# Side-chain changes in a minibinder against a Nocardia GAF domain-containing protein

The target, a GAF domain-containing protein from Nocardia: MGIDYSIPCRRLLTEVAASRVTVRLVDESGFPELVTEQCAAGVPSMRTASRINPADFPTYRHLVETGELLVQSDTRTDPIRPPRSLIDELRVYAQILAPIRHRGEVVGTLSVHFQDHPRQFSDADVAAVRGCRDHIESTLAR

The starting minibinder, 63 residues long: QESDLTEDEIILFMEAMKWRYGWQMLYLAGSTDPAERAEIERRARATVDRYERLRAELERQRA

Co-folded model of the target and the binder:
């Protein structure tokens, strides 16, 4: 699919001072494939640092089953465990995940990563992520 | 309401059901609590049922 969310993702990356923003959508493989990635300076791409993360199961389950954002101020202690490689290899110590939906069906994810430090998120941070997710969803509705 | 979907939407949703089923089965494989297992199995059946309805509608639209 040739859809590119680089502009809204770059805007979000800057607005909340994130390390990485990704969009993943399901494709013929039955896995959400990386469609868009925006990284802060010096932050490695997931395409080269971590290729596939199928072990991101509990966090994805939360998104799919609840339809709600998942806000994790400290991934190392959150009871909804992200995969070990996210913490150990990518050093993502805080994140916000949002489901991307089309006509009520979760078809992908928006992920906002914060490396090296846990983070206390403001209401403005969460609203920015939700706004980006809503924009992406409106594009899918076209 | 599968009849309201375009062919592209049906295909997209079928892929989403495959994604959901895949890690429902992974979660089931790691679960030992009977109540948790029963709930996972119930949700997985619903996923399969939805997939089958989508597949039937795709075939109907292509006929």
């Amino acid at each position: 699919m040739g859809i590119d969310y680089s502009i809204p993702c770059r805007r979000l990356l800057t607005e909340v001072a994130a390390s990485r923003v990704t969009v993943r959508l399901v494709d013929e493989s039955g896995f959400p494939e990386l469609v868009t990635e925006q990284c802060a300076a010096g932050v490695p791409s997931m395409r080269t640092a971590s290729r596939i993360n199928p072990a991101d199961f509990p966090t994805y389950r939360h998104l799919v089953e609840t339809g709600e954002l998942l806000v994790q101020s400290d991934t190392r202690t959150d009871p909804i465990r992200p995969p070990r490689s996210l913490i150990d290899e990518l050093r993502v110590y805080a994140q916000i995940l949002a489901p991307i939906r089309h006509r009520g069906e979760v078809v992908g994810t928006l992920s906002v990563h914060f490396q090296d430090h846990p983070r206390q998120f403001s209401d403005a941070d969460v609203a920015a992520v939700r706004g980006c997710r809503d924009h992406i969803e409106s594009t899918l509705a076209r | 309401q599968e009849s309201d979907l375009t062919e592209d939407e049906i295909i997209l949703f079928m892929e989403a059901m495959k994604w959901r089923y895949g890690w429902q089965m992974l979660y089931l494989a790691g679960s030992t609590d009977p109540a948790e297992r029963a709930e996972i199995e119930r949700r997985a059946r619903a996923t399969v049922d939805r997939y089958e309805r989508l597949r039937a509608e795709l075939e109907r639209q292509r006929a």

The binder lays its first helix across a hydrophobic patch formed by target Val26, Pro32, Val106 and Val107 on the strands, and Tyr60 and Val64 on a helix. Around it runs a polar rim, with target Asp27 and Glu28 in one stretch, Arg61 and Glu65 in another, and His102, Arg103 and Glu105 in a third. The binder's second helix reaches this rim through salt bridges.

Every structure and effect on binding described here comes from computation rather than experiment. Mutations always refer to the binder, and each mutant is built on the best design so far.

## p.Tyr27His

Against the target, the p.Tyr27His form is predicted to perform worse than the starting design. Binder Tyr27 lies against target Phe57 and Arg61 and hydrogen-bonds to the arginine. The shorter histidine may not reach as well in this setting, but the mutant has no reliable pose in which to check. Tyrosine stays.

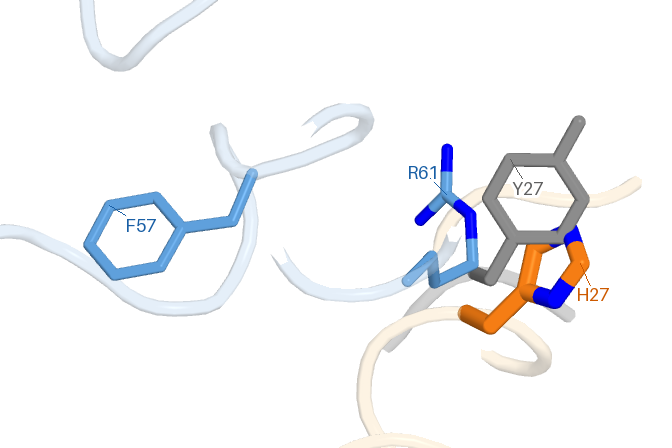
Position 27 in p.Tyr27His, with the old side chain gray, the new one orange, and target Phe57 and Arg61 blue. These views use one predicted model apiece and draw its polar contacts as dashes; the discussion ignores those that don't recur across predictions.

## p.Trp23Asp

Swapped into the starting design, p.Trp23Asp boosts predicted binding. The tryptophan rests on target Phe57, Arg61 and Val64, whereas the aspartate forms a salt bridge with Arg61. Further along the helix, binder Glu15 moves its hydrogen bond from the backbone of target Gly30 to that of Glu28. The gain could come from shedding a bulky ring as much as from pairing charges. Asp23 is carried forward.

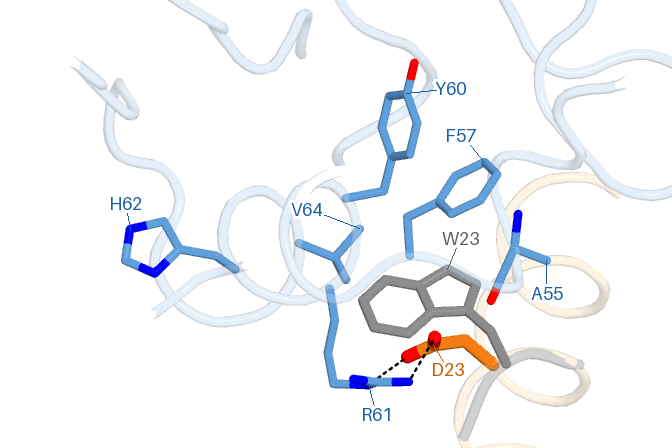
The p.Trp23Asp mutation beside target Phe57, Tyr60, Arg61 and Val64.

## p.Leu5Trp

In the model, p.Leu5Trp makes for a far worse binder. Leu5, in the binder's opening loop, leans on target Arg103. An indole may be too large for that spot, although the mutant cannot be placed with confidence. Leucine is kept.

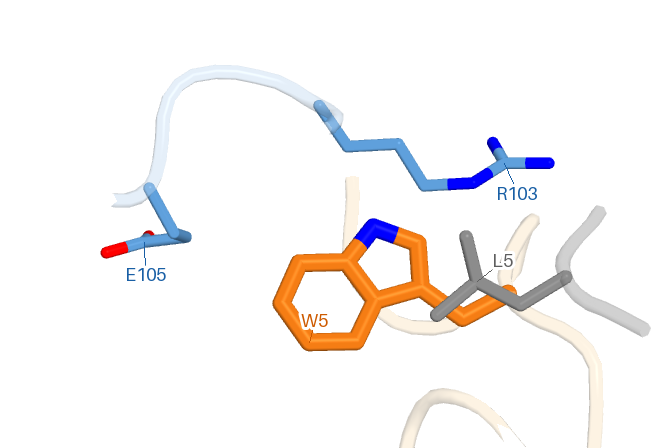
The p.Leu5Trp mutation with target Arg103 and Glu105.

## p.Arg20Met and p.Asp23Thr

Were the binder to take on p.Arg20Met and p.Asp23Thr, the expected result would be a large loss of binding. Binder Arg20 pairs with target Glu105, and binder Asp23 with target Arg61. Neutral replacements cannot make these salt bridges, and no dependable pose emerges. The pair is dropped, with neither mutation's share of the loss known.

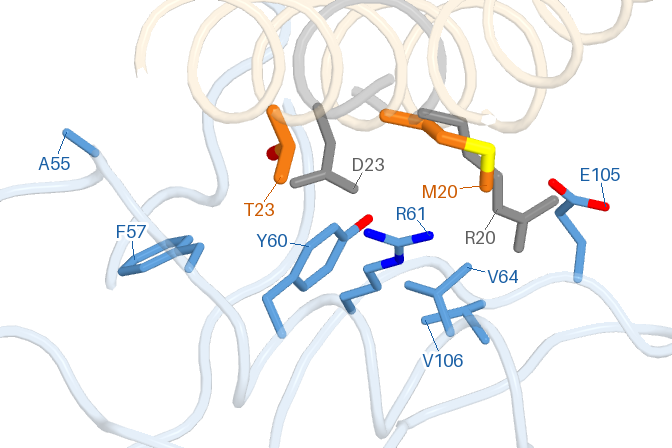
The p.Arg20Met and p.Asp23Thr mutations among target Phe57, Arg61, Val64 and Glu105.

## p.Glu9Gly

The modelled grip of the p.Glu9Gly mutant loosens sharply. Binder Glu9, early in the first helix, hydrogen-bonds to target His102 and forms a salt bridge with Arg103. Glycine can do neither and also tends to destabilize helices. Either effect could explain the loss, though the mutant's placement is uncertain. Glu9 stays.

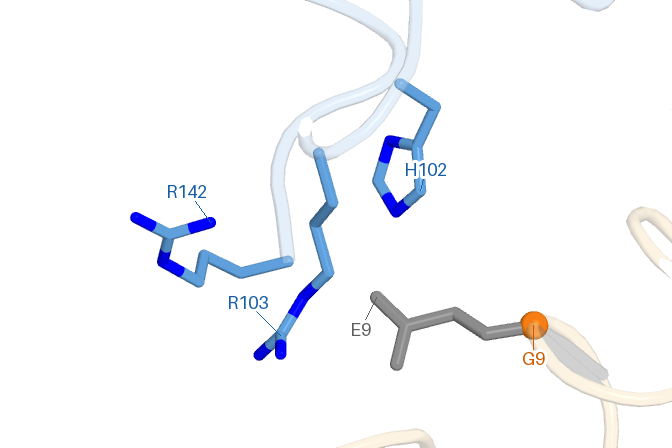
The p.Glu9Gly mutant laid onto the earlier pose, near target His102, Arg103 and Arg142.

## p.Phe13Ile and p.Ala16Ile

The form with p.Phe13Ile and p.Ala16Ile is predicted to perform far worse than the best design so far. Binder Phe13 covers target His102, Glu105 and Val107, while binder Ala16 just grazes the strands. The pair removes a flat ring and adds branched bulk where space may be short. No trustworthy pose is available to show which matters, and both are discarded.

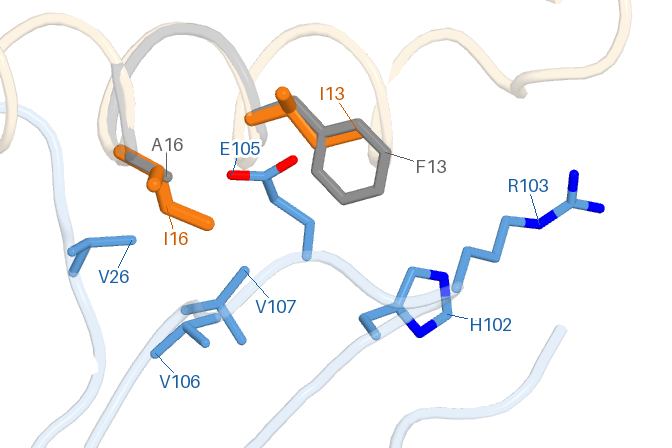
The p.Phe13Ile and p.Ala16Ile mutations overlaid on the earlier pose, with target Val26, His102, Glu105 and Val107.

## p.Leu12Glu

Introduced into the best design so far, p.Leu12Glu severely impairs computed binding. Binder Leu12 sits against target His102 and Val107. The mutant's pose is unresolved, but a carboxylate there would probably give up water with little in return. Leucine remains.

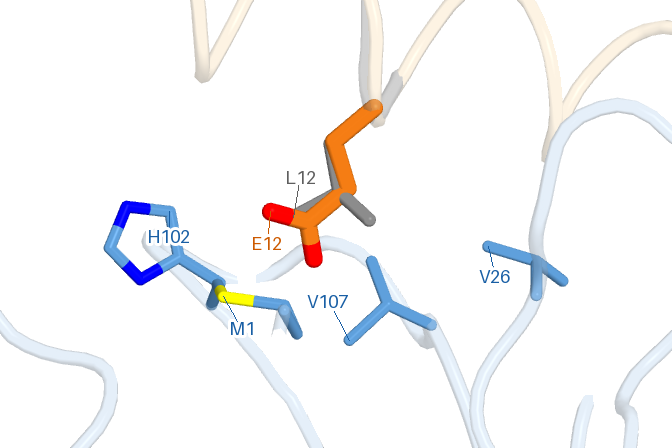
The p.Leu12Glu mutant superposed on the earlier pose, beside target Val26, His102 and Val107.

## p.Phe13His and p.Arg20Tyr

Together, p.Phe13His and p.Arg20Tyr make for a much poorer predicted binder. Histidine offers target Val107 a smaller, more polar ring than phenylalanine, and tyrosine lacks the charge that pairs with target Glu105. Both could contribute, but the mutant finds no convincing pose. Neither is kept.

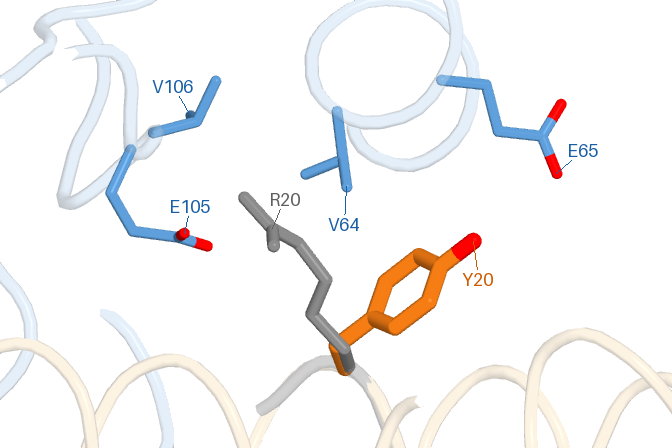
The p.Arg20Tyr mutation laid onto the earlier pose, with target Val64, Glu65, Glu105 and Val106.

## p.Glu15Ala

Were the binder to take on p.Glu15Ala, the predicted result would be a large improvement in binding. Binder Glu15 lies against target Val26, Asp27 and Glu28, an acid beside other acids. Alanine gives up the hydrogen bond to the Glu28 backbone but still touches Val26 and Glu28. Binder Ile11 now reaches target Glu28, and binder Trp19 reaches target Gly30. Removing charge repulsion and bulk plausibly lets the helix settle closer. Ala15 is carried forward.

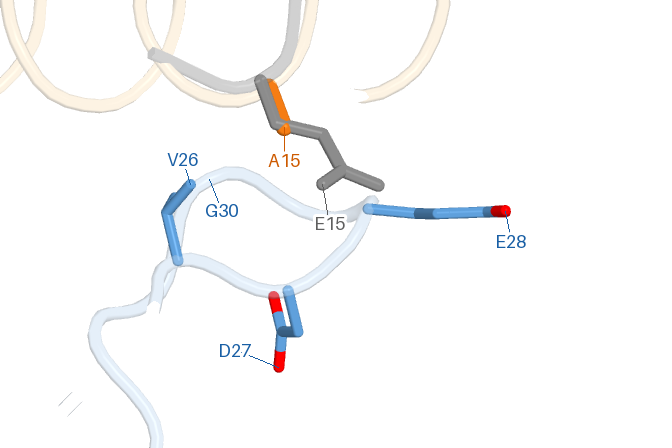
The p.Glu15Ala mutation facing target Val26, Asp27, Glu28 and Gly30.

## p.Ala16Ile and p.Arg20Met

With p.Ala16Ile and p.Arg20Met, the computed grip on the target loosens greatly. Crowding near target Val26 and Val107 and loss of the salt bridge to Glu105 are both plausible, with no reliable pose to confirm either. Each mutation has now fared badly with different partners, but neither has been seen alone. The pair is rejected.

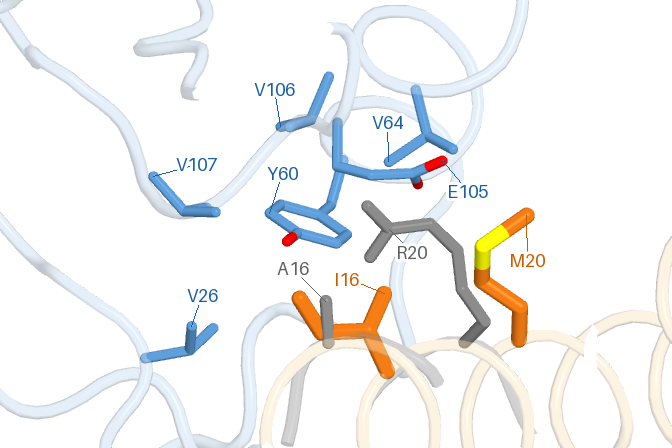
The p.Ala16Ile and p.Arg20Met mutations near target Val26, Val64, Glu105 and Val107.

## p.Leu26Gly and p.Tyr27His

The form carrying p.Leu26Gly and p.Tyr27His is predicted to perform better than the best design so far. Binder Leu26 rests on target Phe57, whereas glycine only brushes Ala55 and Asp56. Binder His27 keeps the tyrosine's contact with target Arg61 and adds Asp56. Meanwhile, binder Asp23 gains hydrogen bonds to the backbone of target Asp56 and Phe57, which suggests that less bulk lets this loop approach the helix. Both mutations are carried forward, even though p.Tyr27His alone was unfavorable in the starting design.

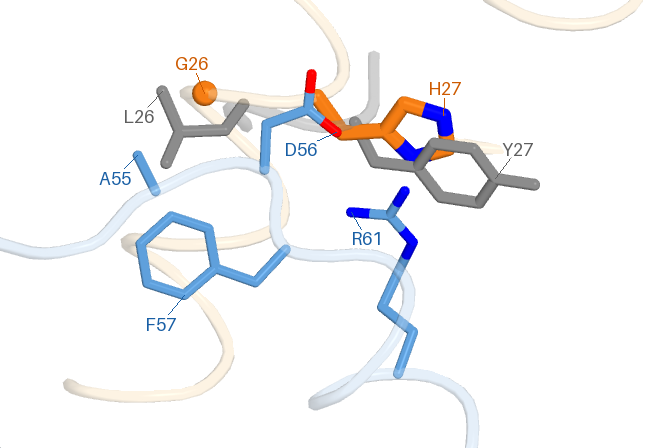
The p.Leu26Gly and p.Tyr27His mutations alongside target Ala55, Asp56, Phe57 and Arg61.

## p.His27Tyr

Swapped into the best design so far, p.His27Tyr leaves predicted binding about the same. Either ring contacts target Asp56 and Arg61, and a new contact between binder Trp19 and target Pro54 brings no evident benefit. Since the rings are interchangeable here, the preceding gain probably belongs to Gly26. His27 is retained.

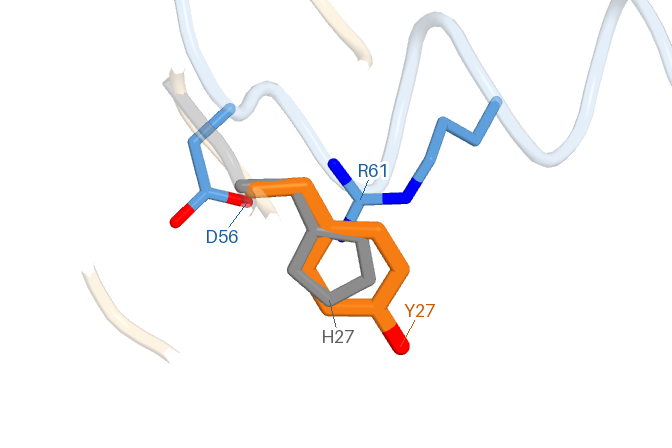
The p.His27Tyr mutation next to target Asp56 and Arg61.

## p.Asp23Leu and p.Ala56Arg

In the model, p.Asp23Leu with p.Ala56Arg makes for an essentially unchanged binder. Leucine loses the salt bridge to target Arg61 and the hydrogen bonds to the loop backbone, but lies against Tyr60 and Val64. Binder Trp19 also gains contact with target Val64, and binder Arg20 hydrogen-bonds to that valine's backbone. The binder's own residue 56, on its second helix, makes no lasting target contact in either form. Neither mutation is adopted.

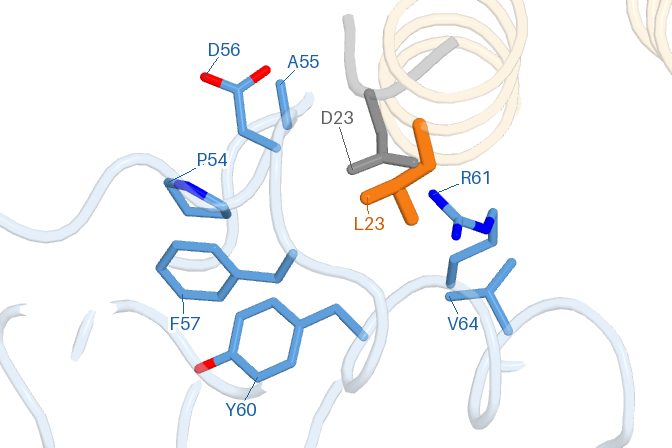
The p.Asp23Leu mutation of the double mutant, with target Asp56, Phe57, Tyr60, Arg61 and Val64.

## p.Asp23Leu

Were the binder to take on p.Asp23Leu alone, no appreciable change in binding would be expected. The same exchange of contacts appears, so p.Ala56Arg was probably masking nothing. Hydrophobic packing toward target Val64 seems to compensate for the lost polar bonds. This also suggests that the earlier gain at position 23 owed something to removing tryptophan. Asp23 stays.

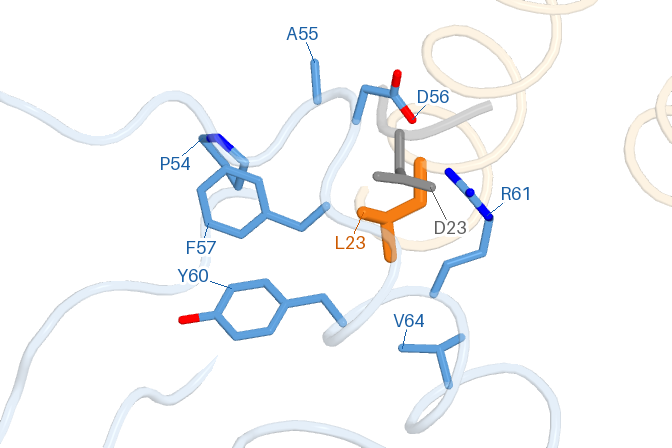
The single p.Asp23Leu mutation amid target Asp56, Phe57, Tyr60, Arg61 and Val64.

## p.Phe13Gln and p.Trp19Leu

The predicted grip of the mutant with p.Phe13Gln and p.Trp19Leu loosens drastically. Binder Trp19 spans target Val26, Gly30, Pro32, Tyr60 and the strand from Val107 to Thr109. Leucine keeps part of that patch and touches Ala55, but misses Gly30 and that strand. Binder Gln13 hydrogen-bonds to target His102 but gives up the phenylalanine's packing against Arg103, Glu105 and Val107. Binder Glu9 also loses target Arg103, and binder Asp23 its hydrogen bond to target Asp56. Poorer filling at either position could be responsible, and both aromatic residues stay.

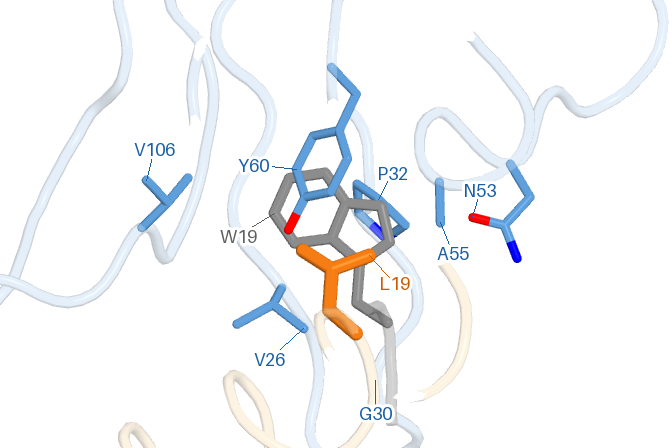
The p.Trp19Leu mutation among target Val26, Gly30, Pro32, Ala55 and Tyr60.

## p.Asp4Trp and p.Trp19Leu

The form with p.Asp4Trp and p.Trp19Leu is computed to perform far worse than the best design so far. The binder shifts, leaving its Leu19 without a stable contact and pulling its Leu5, Glu9 and Phe13 off target Arg103. Binder residue 4 goes from skimming target Arg103 to skimming Arg51. Loss of Trp19, shared with the previous mutant, is the likelier cause, though it is not isolated here. The pair is set aside.

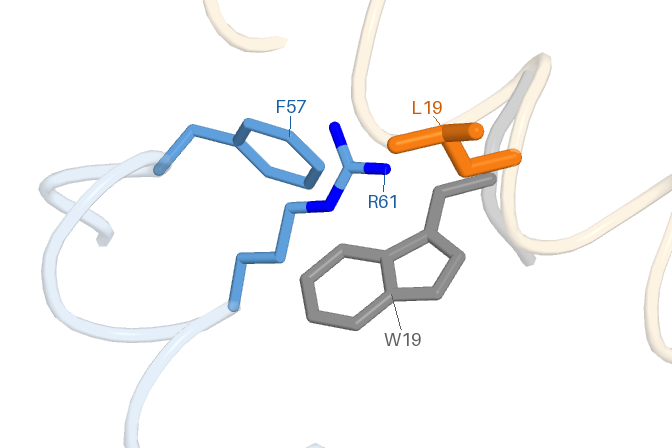
The p.Trp19Leu mutation with the old binder laid onto the new pose, near target Phe57 and Arg61.

## p.Trp19Ala

Placed in the best design so far, p.Trp19Ala greatly impairs predicted binding. A methyl group cannot cover the surface between target Val26, Pro32, Tyr60 and Val107 as the indole does, and the mutant has no well-defined pose. This single mutation supports reading binder Trp19 as an anchor, and the tryptophan is kept.

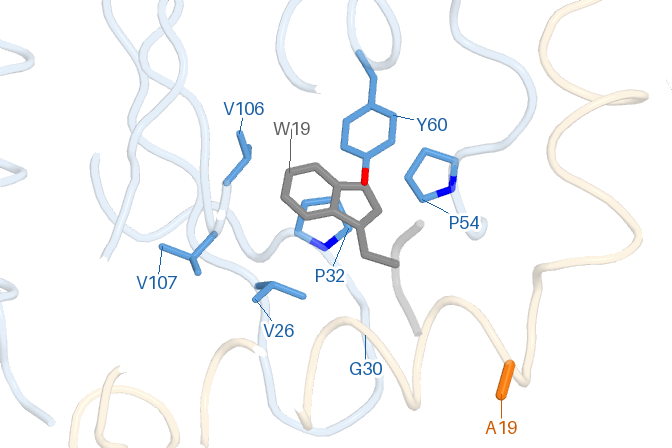
The p.Trp19Ala mutant set onto the earlier pose, with target Val26, Pro32, Tyr60 and Val107.

## The best design and what the target favors

The best design overall: QESDLTEDEIILFMAAMKWRYGDQMGHLAGSTDPAERAEIERRARATVDRYERLRAELERQRA

It carries p.Glu15Ala, p.Trp23Asp, p.Leu26Gly and p.Tyr27His. Its interface is modelled with confidence, and it is predicted to bind far better than the start.

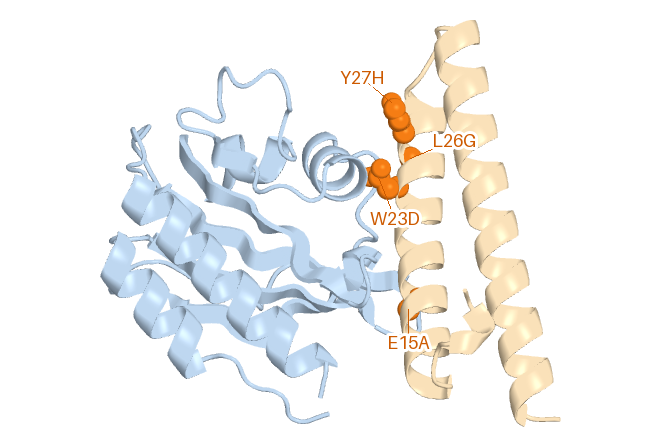
The whole final complex, with the target pale blue, the binder pale orange, and side chains that differ from the start as orange spheres.

The predictions favor a helix with tryptophan at binder position 19 over the hydrophobic patch, leucine at 12 against target Val107, and glutamate at 9 beside target His102 and Arg103. They also favor keeping binder Phe13, a small Ala16, and Arg20 opposite target Glu105, although that evidence comes only from paired mutations. Binder Arg43 and Arg50 form salt bridges with target Glu65 and Glu105, respectively, but are untested.

At the rim, the predictions prefer less bulk: alanine at binder position 15 beside the target's acidic stretch, and probably glycine at 26 beside the target's Ala55 to Phe57 loop. With that glycine present, position 23 accepts aspartate or leucine, and 27 histidine or tyrosine. The choices to avoid are glutamate at 12 or 15, tryptophan at 5 or 23, glycine at 9, and a small side chain in place of Trp19.